An arginine on a helix of the target, an antibiotic biosynthesis monooxygenase from Pseudomonadota, met both chains of this antibody Fv. The rest of the site was largely helical too, mixing leucines and aromatics with charged residues. All structures and outcomes here were computed rather than measured, so read each binding effect as a prediction.

Target: MSKKLYCIAEFAPKAGREQELFELLMSLEPLTLREDGCVRYRVTRQVKHQQAPTLSKFSIVFNEEWASIEAFEEHCKQPYIAEFFKKYVETPETALTDDCNVRVFSDQI

Starting Fv: VH: QVQLVQSGAEVKKPGASVKVSCKAFGYTFIVSIIHWVRQAPGQGLEWVGWIIIFSGSTKYAQKFQGRVTMTRDTSISTAYMELSRLRSDDTAVYYCARSLSLSNSLAMDVWGQGTMVTVSS VL: DIQMTQSPSSVSASVGDRVTIACRASQDVRNFLNWYQQRPGKAPQLLIYAASNLQSGVPSRFSGSGSGTDFTLTINSLQPEDFATYYCQQDKKLPLTFGGGTKLEIK

The two are predicted to dock like this:
């Protein structure tokens, strides 16, 4: 019922727009961290490293942890989240991304 | 230099409206939240509401719901607060203030100079 | 709404003194607590964010501590420019709320 949910949201920035996208994604952190059931919400950038030789086009990733699927679902309904995706992912004229994936995981079956 | 510059003082009659502007300089406006905070003469600080700049989404303190509208124009890096159906107890200095996503804080790290709104019959 | 209670409402102290100002939240705000200084006739300025982090450019004589519901602002070795009103403010839940302020007067 109240199963913990892990979420990976990954973004492929348009050429030359990575810093702008990263800053906008960072601006979501303080809002989301105050939502009920948010355990972790951290945007990160891909790092080149000898031990990680395979690079992804998704160079920006949100690392998220939610106390329940319901908390995650309420997050997705937040106007500021919905508007971010509409403007910067879904609308070609304003998009900062070439691709975006949201993947969810649980360690409890 | 990061700063917020507000429009000038206003004198209004009860029942009128006022619109205060807040122009941002020296930083990327769309990554910020602009808060509006007021201070009646000799009184403390009162949060009126905020606007999330990239989305235009707003939240208002309950006592202002239905009387306040916050907007922004990203092309000129300017936020606005409009307060309608003014009454004498709306007399206050109105500040805009920004917050950025630093250290998981919504702290207001840059403030405008304030706009005095006087409501008198 | 989360009520923020400051004490004392005013304090009079001498240059060089150590002053503490208390702030209590009506609900747990974790470390989502900020401190502002307002000099007479001026806009507020951020001093401390997230309970204990000193804002850039703020003198090290200022410090903040606490978590949950009880918070303290400390000013070591008061200077003449420190006479002002100090506000705590929670940013855990909407509406954002301020304490009633503490007026610090320098003798």
């Amino acid at each position: 019922m109240s199963k913990k949910l892990y979420c990976i949201a990954e973004f492929a920035p348009k050429a030359g727009r990575e810093q702008e996208l990263f800053e906008l994604l960072m601006s979501l952190e303080p809002l989301t961290l105050r939502e009920d059931g948010c355990v972790r919400y951290r945007v990160t950038r891909q790092v080149k490293h000898q031990q990680a030789p395979t690079l992804s086009k998704f160079s920006i990733v949100f690392n998220e942890e939610w106390a329940s699927i319901e908390a995650f679902e309420e997050h997705c309904k937040q106007p500021y989240i919905a508007e971010f995706f509409k403007k910067y992912v879904e609308t070609p004229e304003t998009a900062l991304t070439d691709d975006c994936n949201v993947r969810v995981f649980s360690d409890q079956i | 230099q990061v700063q917020l510059v507000q429009s000038g003082a206003e004198v209004k009659k009860p029942g009128a409206s006022v619109k205060v502007s807040c122009k941002a300089f020296g930083y990327t406006f769309i990554v910020s939240i602009i808060h509006w905070v007021r201070q009646a003469p000799g009184q403390g600080l009162e949060w009126v509401g905020w606007i999330i700049i990239f989305s235009g989404s707003t939240k208002y303190a309950q006592k202002f719901q239905g009387r306040v509208t916050m907007t922004r124009d990203t092309s000129i890096s300017t936020a606005y607060m409009e307060l309608s159906r003014l009454r004498s107890d709306d007399t206050a200095v109105y500040y805009c203030a920004r917050s950025l996503s630093l250290s998981n804080s919504l702290a207001m790290d840059v403030w405008g100079q304030g706009t005095m709104v006087t409501v008198s019959s | 709404d989360i009520q923020m209670t400051q004490s004392p409402s005013s304090v009079s102290a001498s240059v060089g003194d150590r002053v503490t100002i208390a702030c209590r939240a009506s609900q747990d705000v974790r470390n989502f607590l900020n401190w502002y200084q307002q000099r007479p006739g001026k806009a507020p300025q951020l001093l401390i964010y997230a309970a204990s982090n000193l804002q850039s450019g703020v003198p090290s004589r200022f410090s903040g501590s606490g978590s949950g519901t009880d918070f303290t602002l400390t000013i070591n070795s008061l200077q003449p420019e420190d006479f002002a009103t100090y506000y705590c403010q929670q940013d855990k839940k909407l509406p954002l709320t301020f304490g009633g302020g503490t007026k610090l007067e320098i003798k």

Numbering runs sequentially along each chain. Initially, target Arg34 formed a salt bridge with VL Asp91 and touched VL Phe32 and VH Leu106. In CDR-H2, VH Phe54 sat among target Leu24, Leu28, Phe84 and Tyr88. Each round was built on and compared with the reference, meaning the best design so far.

## Round 1

VH L106V made for a worse predicted binder. This CDR-H3 position touched target Pro30 and Arg34 with either side chain, but the shorter valine may have fitted less snugly. VH Phe54 also lost its backbone hydrogen bond to target Lys87.

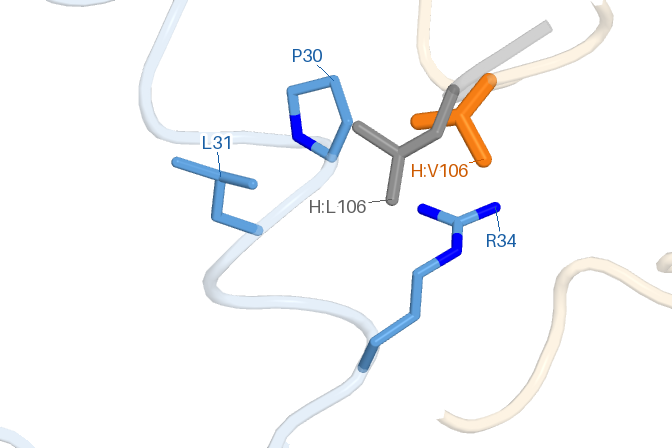
VH L106V, with the old side chain gray, the new one orange, and target Pro30, Leu31 and Arg34 blue. Here and below, any dashes link polar atoms that lie close in one sampled model; only those that persist from model to model count as bonds in the text.

## Round 2

VH S55Y/N104D greatly weakened modelled binding. VH Ser55 had rested against target Glu83, while VH Asn104 had touched target Leu33 and made a backbone hydrogen bond to Arg34. The variant could not be placed reliably, so contacts offered no explanation.

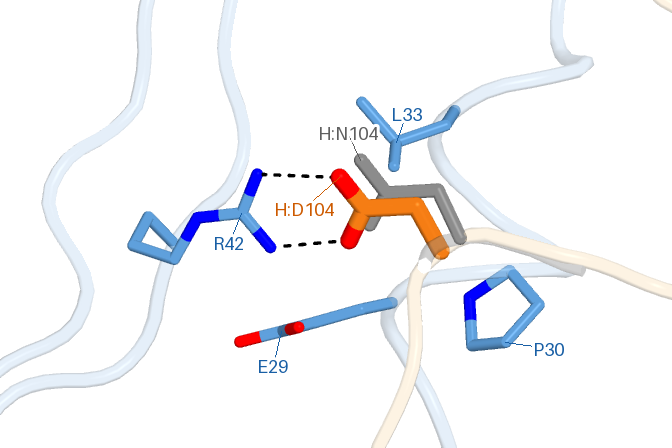
VH N104D with target Glu29, Pro30, Leu33 and Arg42.

## Round 3

The VH S101R variant was expected to bind more weakly than the reference. This CDR-H3 serine had touched target Met26 and Pro30 and hydrogen-bonded to the Met26 backbone. Arginine lay against Met26 and Ser27 without that bond, and was perhaps too long for the spot.

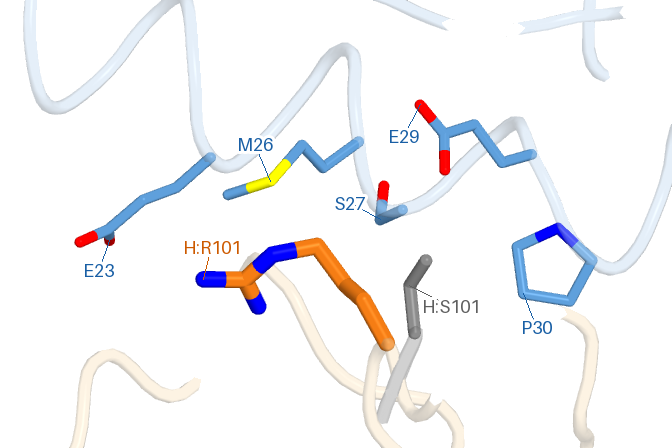
VH S101R with target Met26, Ser27 and Pro30.

## Round 4

With VH V31Y, computed affinity fell below the reference. Both side chains at this CDR-H1 position met target Glu23 and Leu24, so the contacts left the drop unexplained.

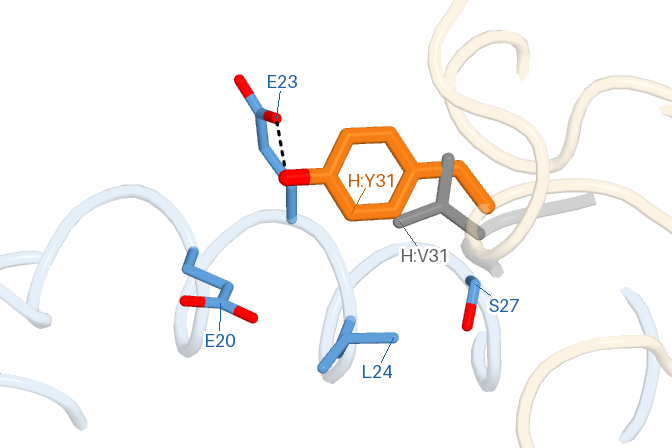
VH V31Y with target Glu20, Glu23, Leu24 and Ser27.

## Round 5

The binder with VH S55A was a stronger predicted hit and became the reference. Alanine kept the contact with target Glu83 and added Tyr80, although VH Ser101 lost its hydrogen bond to target Met26. A small nonpolar group plausibly suited the neighbouring ring better than a hydroxyl did.

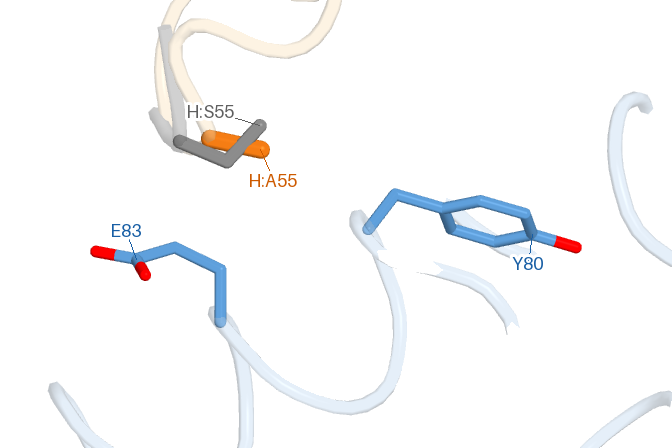
VH S55A with target Tyr80 and Glu83.

## Round 6

The VH S105F variant lost predicted affinity. Like serine, phenylalanine only grazed target Pro30 and Arg34, so this CDR-H3 swap added bulk with little packing. VH Ser101 regained its bond to target Met26, leaving no obvious cause for the loss.

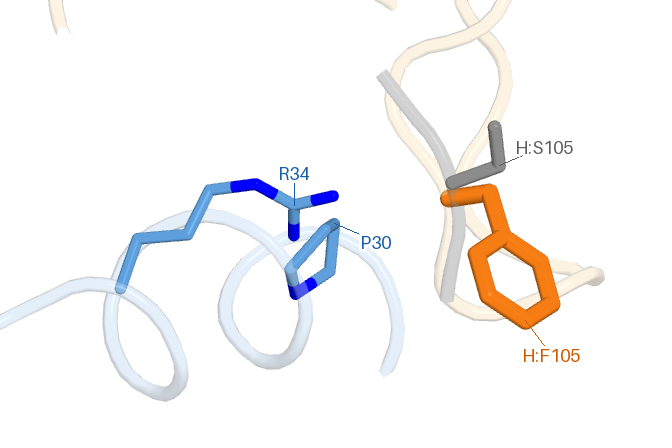
VH S105F with target Pro30 and Arg34.

## Round 7

VH A55W made for a far worse binder in the prediction. Alanine had fitted against target Tyr80 and Glu83, whereas tryptophan gave no trustworthy binding geometry. The indole may simply have been too large.

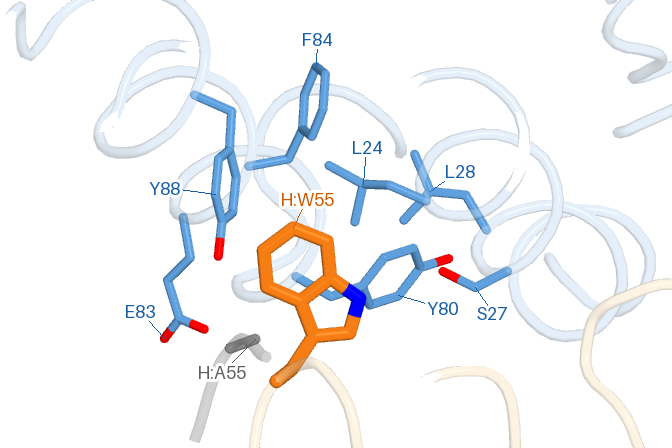
VH A55W with target Tyr80, Glu83 and Phe84.

## Round 8

VH F54L/S101V sharply weakened computed binding. VH Leu54 kept target Leu24, Phe84 and Tyr88 but lost Leu28 and the backbone bond to Lys87. VH Val101 retained serine's contact with target Ser27 and added Pro30. Losing the ring looked the likelier cause, though the swaps were not separated.

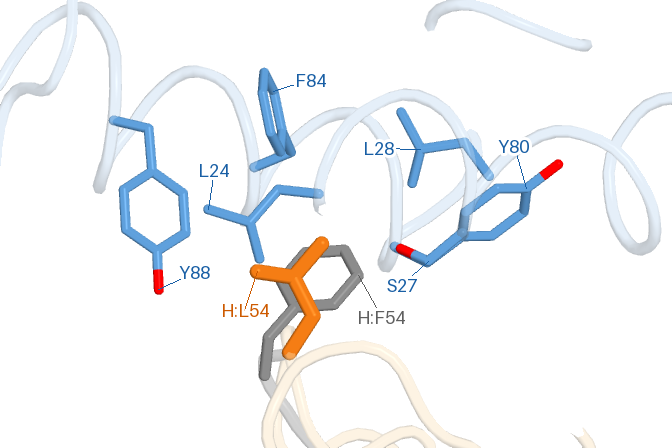
VH F54L with target Leu24, Leu28, Phe84 and Tyr88.

## Round 9

VH S101T was predicted to bind on par with the reference and was not kept. Serine had leaned on target Ser27, while threonine only brushed Met26, Ser27 and Pro30. Either small hydroxyl residue seemed acceptable.

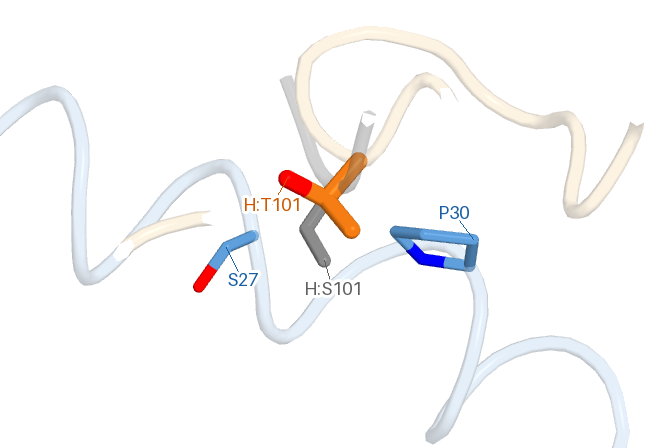
VH S101T with target Ser27 and Pro30.

## Round 10

With VL F32W, modelled affinity rose, and the swap was carried forward. This CDR-L1 phenylalanine had contacted target Arg34 alone, and tryptophan reached Leu33 too. Aromatic faces pack well against arginine, and the broader ring probably covered more of the helix.

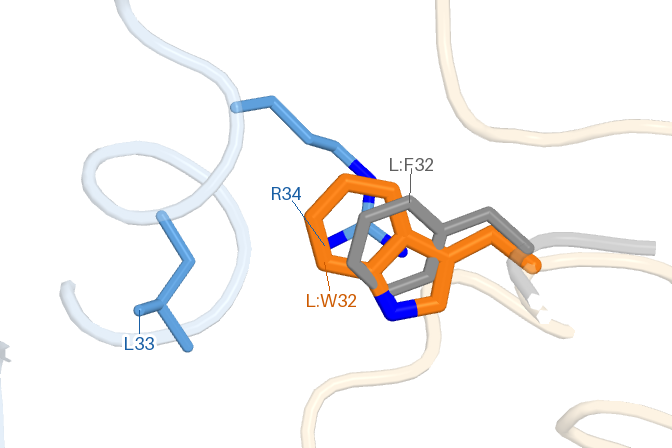
VL F32W with target Leu33 and Arg34.

## Round 11

The binder with VH S57I/N104G was a stronger computed hit, and both swaps joined the reference. In CDR-H2, isoleucine settled against target Pro79 and Tyr80, which serine had only skimmed, while VH Ile52 and Ala55 let go of that tyrosine. In CDR-H3, glycine gave up target Leu33 but kept the backbone bond to Arg34. Added hydrophobic packing, a freer loop or both could have helped.

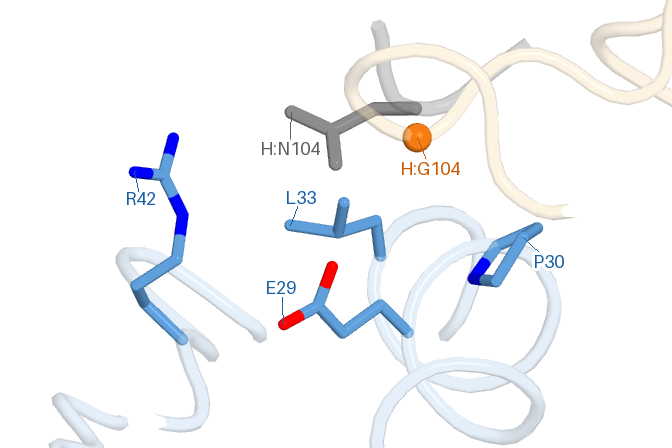
VH N104G with target Glu29, Pro30, Leu33 and Arg42.

## Round 12

The VH A55E/VL R30Y variant lost a great deal of predicted affinity. Where alanine had touched target Glu83, glutamate brought a like charge close, suggesting repulsion. VH contacts with target Leu31, Pro79 and Lys87 were also lost. VL Arg30 had grazed target Leu33 and tyrosine found no lasting partner, so that swap may have contributed.

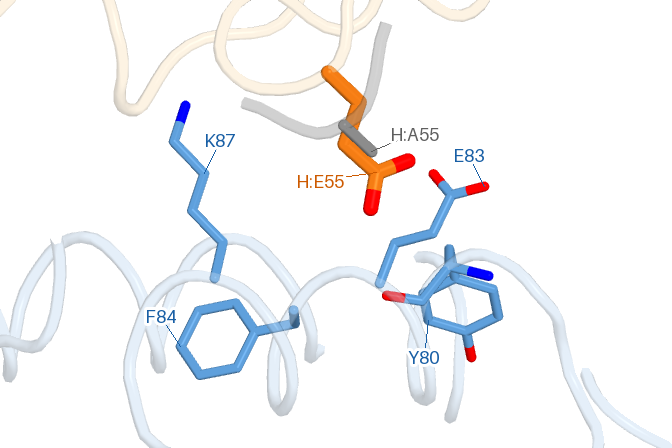
VH A55E with target Tyr80, Glu83, Phe84 and Lys87.

## Round 13

VH L100H left the binder essentially unchanged in the prediction, and the reference stayed. Neither residue at this CDR-H3 position engaged the target consistently, which probably explained the tolerance.

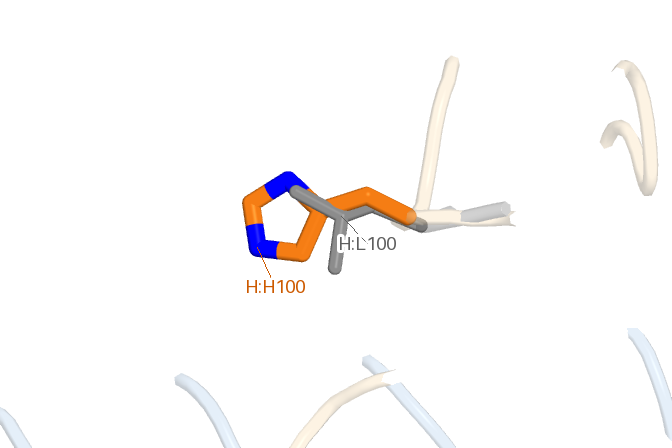
VH L100H, with no target residue near enough to draw.

## Round 14

VH F54Q severely weakened modelled binding. Glutamine kept only target Tyr88, losing Leu24, Leu28, Phe84 and the backbone bond to Lys87. VH Ile33 and Ala55 lost their packing too. A polar amide was apparently a poor substitute for a ring in this greasy patch.

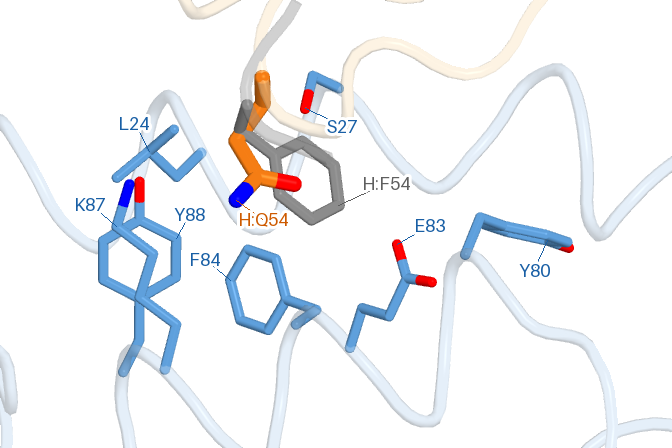
VH F54Q with target Leu24, Phe84, Lys87 and Tyr88.

## Round 15

VH A55L was expected to bind more weakly than the reference. Leucine added target Tyr80 to alanine's Glu83 contact, but VH Ile33 came away from target Leu31. The extra bulk may have shifted the surrounding interface.

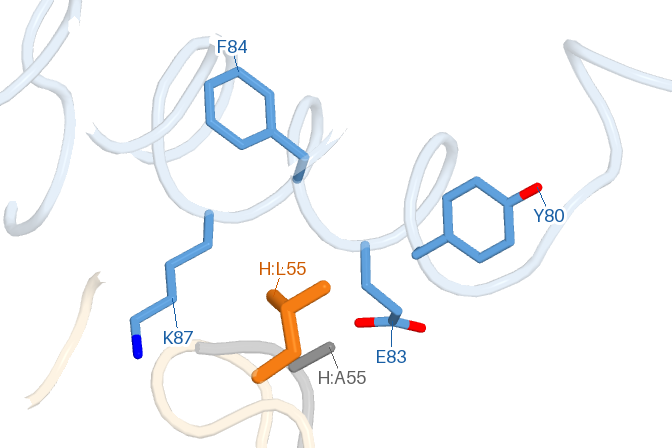
VH A55L with target Tyr80, Glu83, Phe84 and Lys87.

## Round 16

With VH F54M/G104R, computed affinity dropped steeply. Methionine, like leucine earlier, kept target Leu24, Phe84 and Tyr88 but missed Leu28 and the Lys87 bond. Arginine traded glycine's backbone bond to target Arg34 for a salt bridge with Glu29, while approaching the target's like-charged Arg42. Either swap could have been costly.

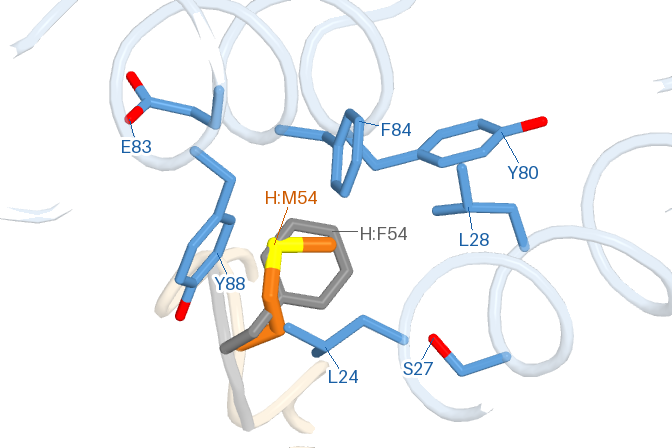
VH F54M with target Leu24, Leu28, Phe84 and Tyr88.

## Round 17

The binder with VH A55H was a far weaker predicted hit. Histidine kept target Glu83, touched Tyr80 and hydrogen-bonded to its backbone. However, VH Phe54 lost target Leu24 and Leu28, and VH Ile33 lost target Leu31. The local gains seemingly came at the expense of more valuable hydrophobic packing.

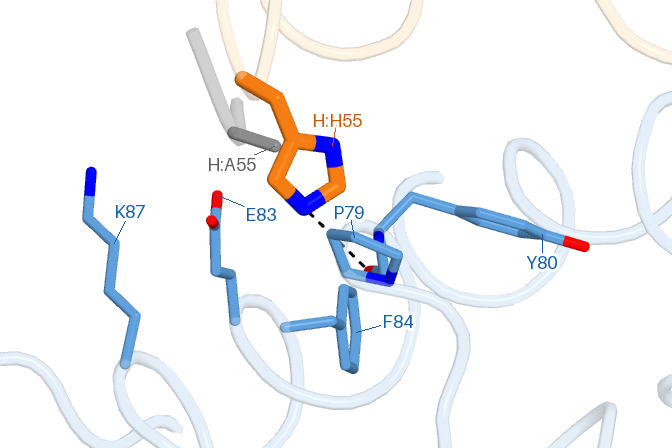
VH A55H with target Pro79, Tyr80 and Glu83.

## The best design and what the predictions favored

The best design carried VH S55A/S57I/N104G and VL F32W. It was predicted to bind far better than the start, with a confidently modelled interface.

Final Fv: VH: QVQLVQSGAEVKKPGASVKVSCKAFGYTFIVSIIHWVRQAPGQGLEWVGWIIIFAGITKYAQKFQGRVTMTRDTSISTAYMELSRLRSDDTAVYYCARSLSLSGSLAMDVWGQGTMVTVSS VL: DIQMTQSPSSVSASVGDRVTIACRASQDVRNWLNWYQQRPGKAPQLLIYAASNLQSGVPSRFSGSGSGTDFTLTINSLQPEDFATYYCQQDKKLPLTFGGGTKLEIK

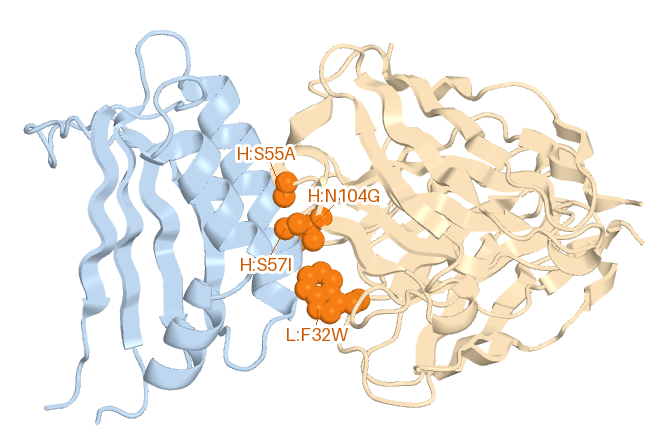
The final complex, with the target pale blue, the binder pale orange and the changed side chains as orange spheres.

The predictions favored a hydrophobic CDR-H2 centred on VH Phe54, whose ring met target Leu24, Leu28, Phe84 and Tyr88. Next door, VH position 55 did best as alanine. VH Ile33, Trp50 and Ile52 gathered around target Leu31, though none was varied.

Around target Arg34, the models preferred a broad aromatic at VL 32 and leucine over valine at VH 106, alongside the salt bridge from VL Asp91. VH Ile57 and Gly104 were favored as a pair, and VH 101 suited serine or threonine.

The predictions argued against replacing the VH Phe54 ring, adding bulk at VH 55 and, probably, placing an acid beside target Glu83. They also disfavored the large residues tried at VH 31, 101 and 105.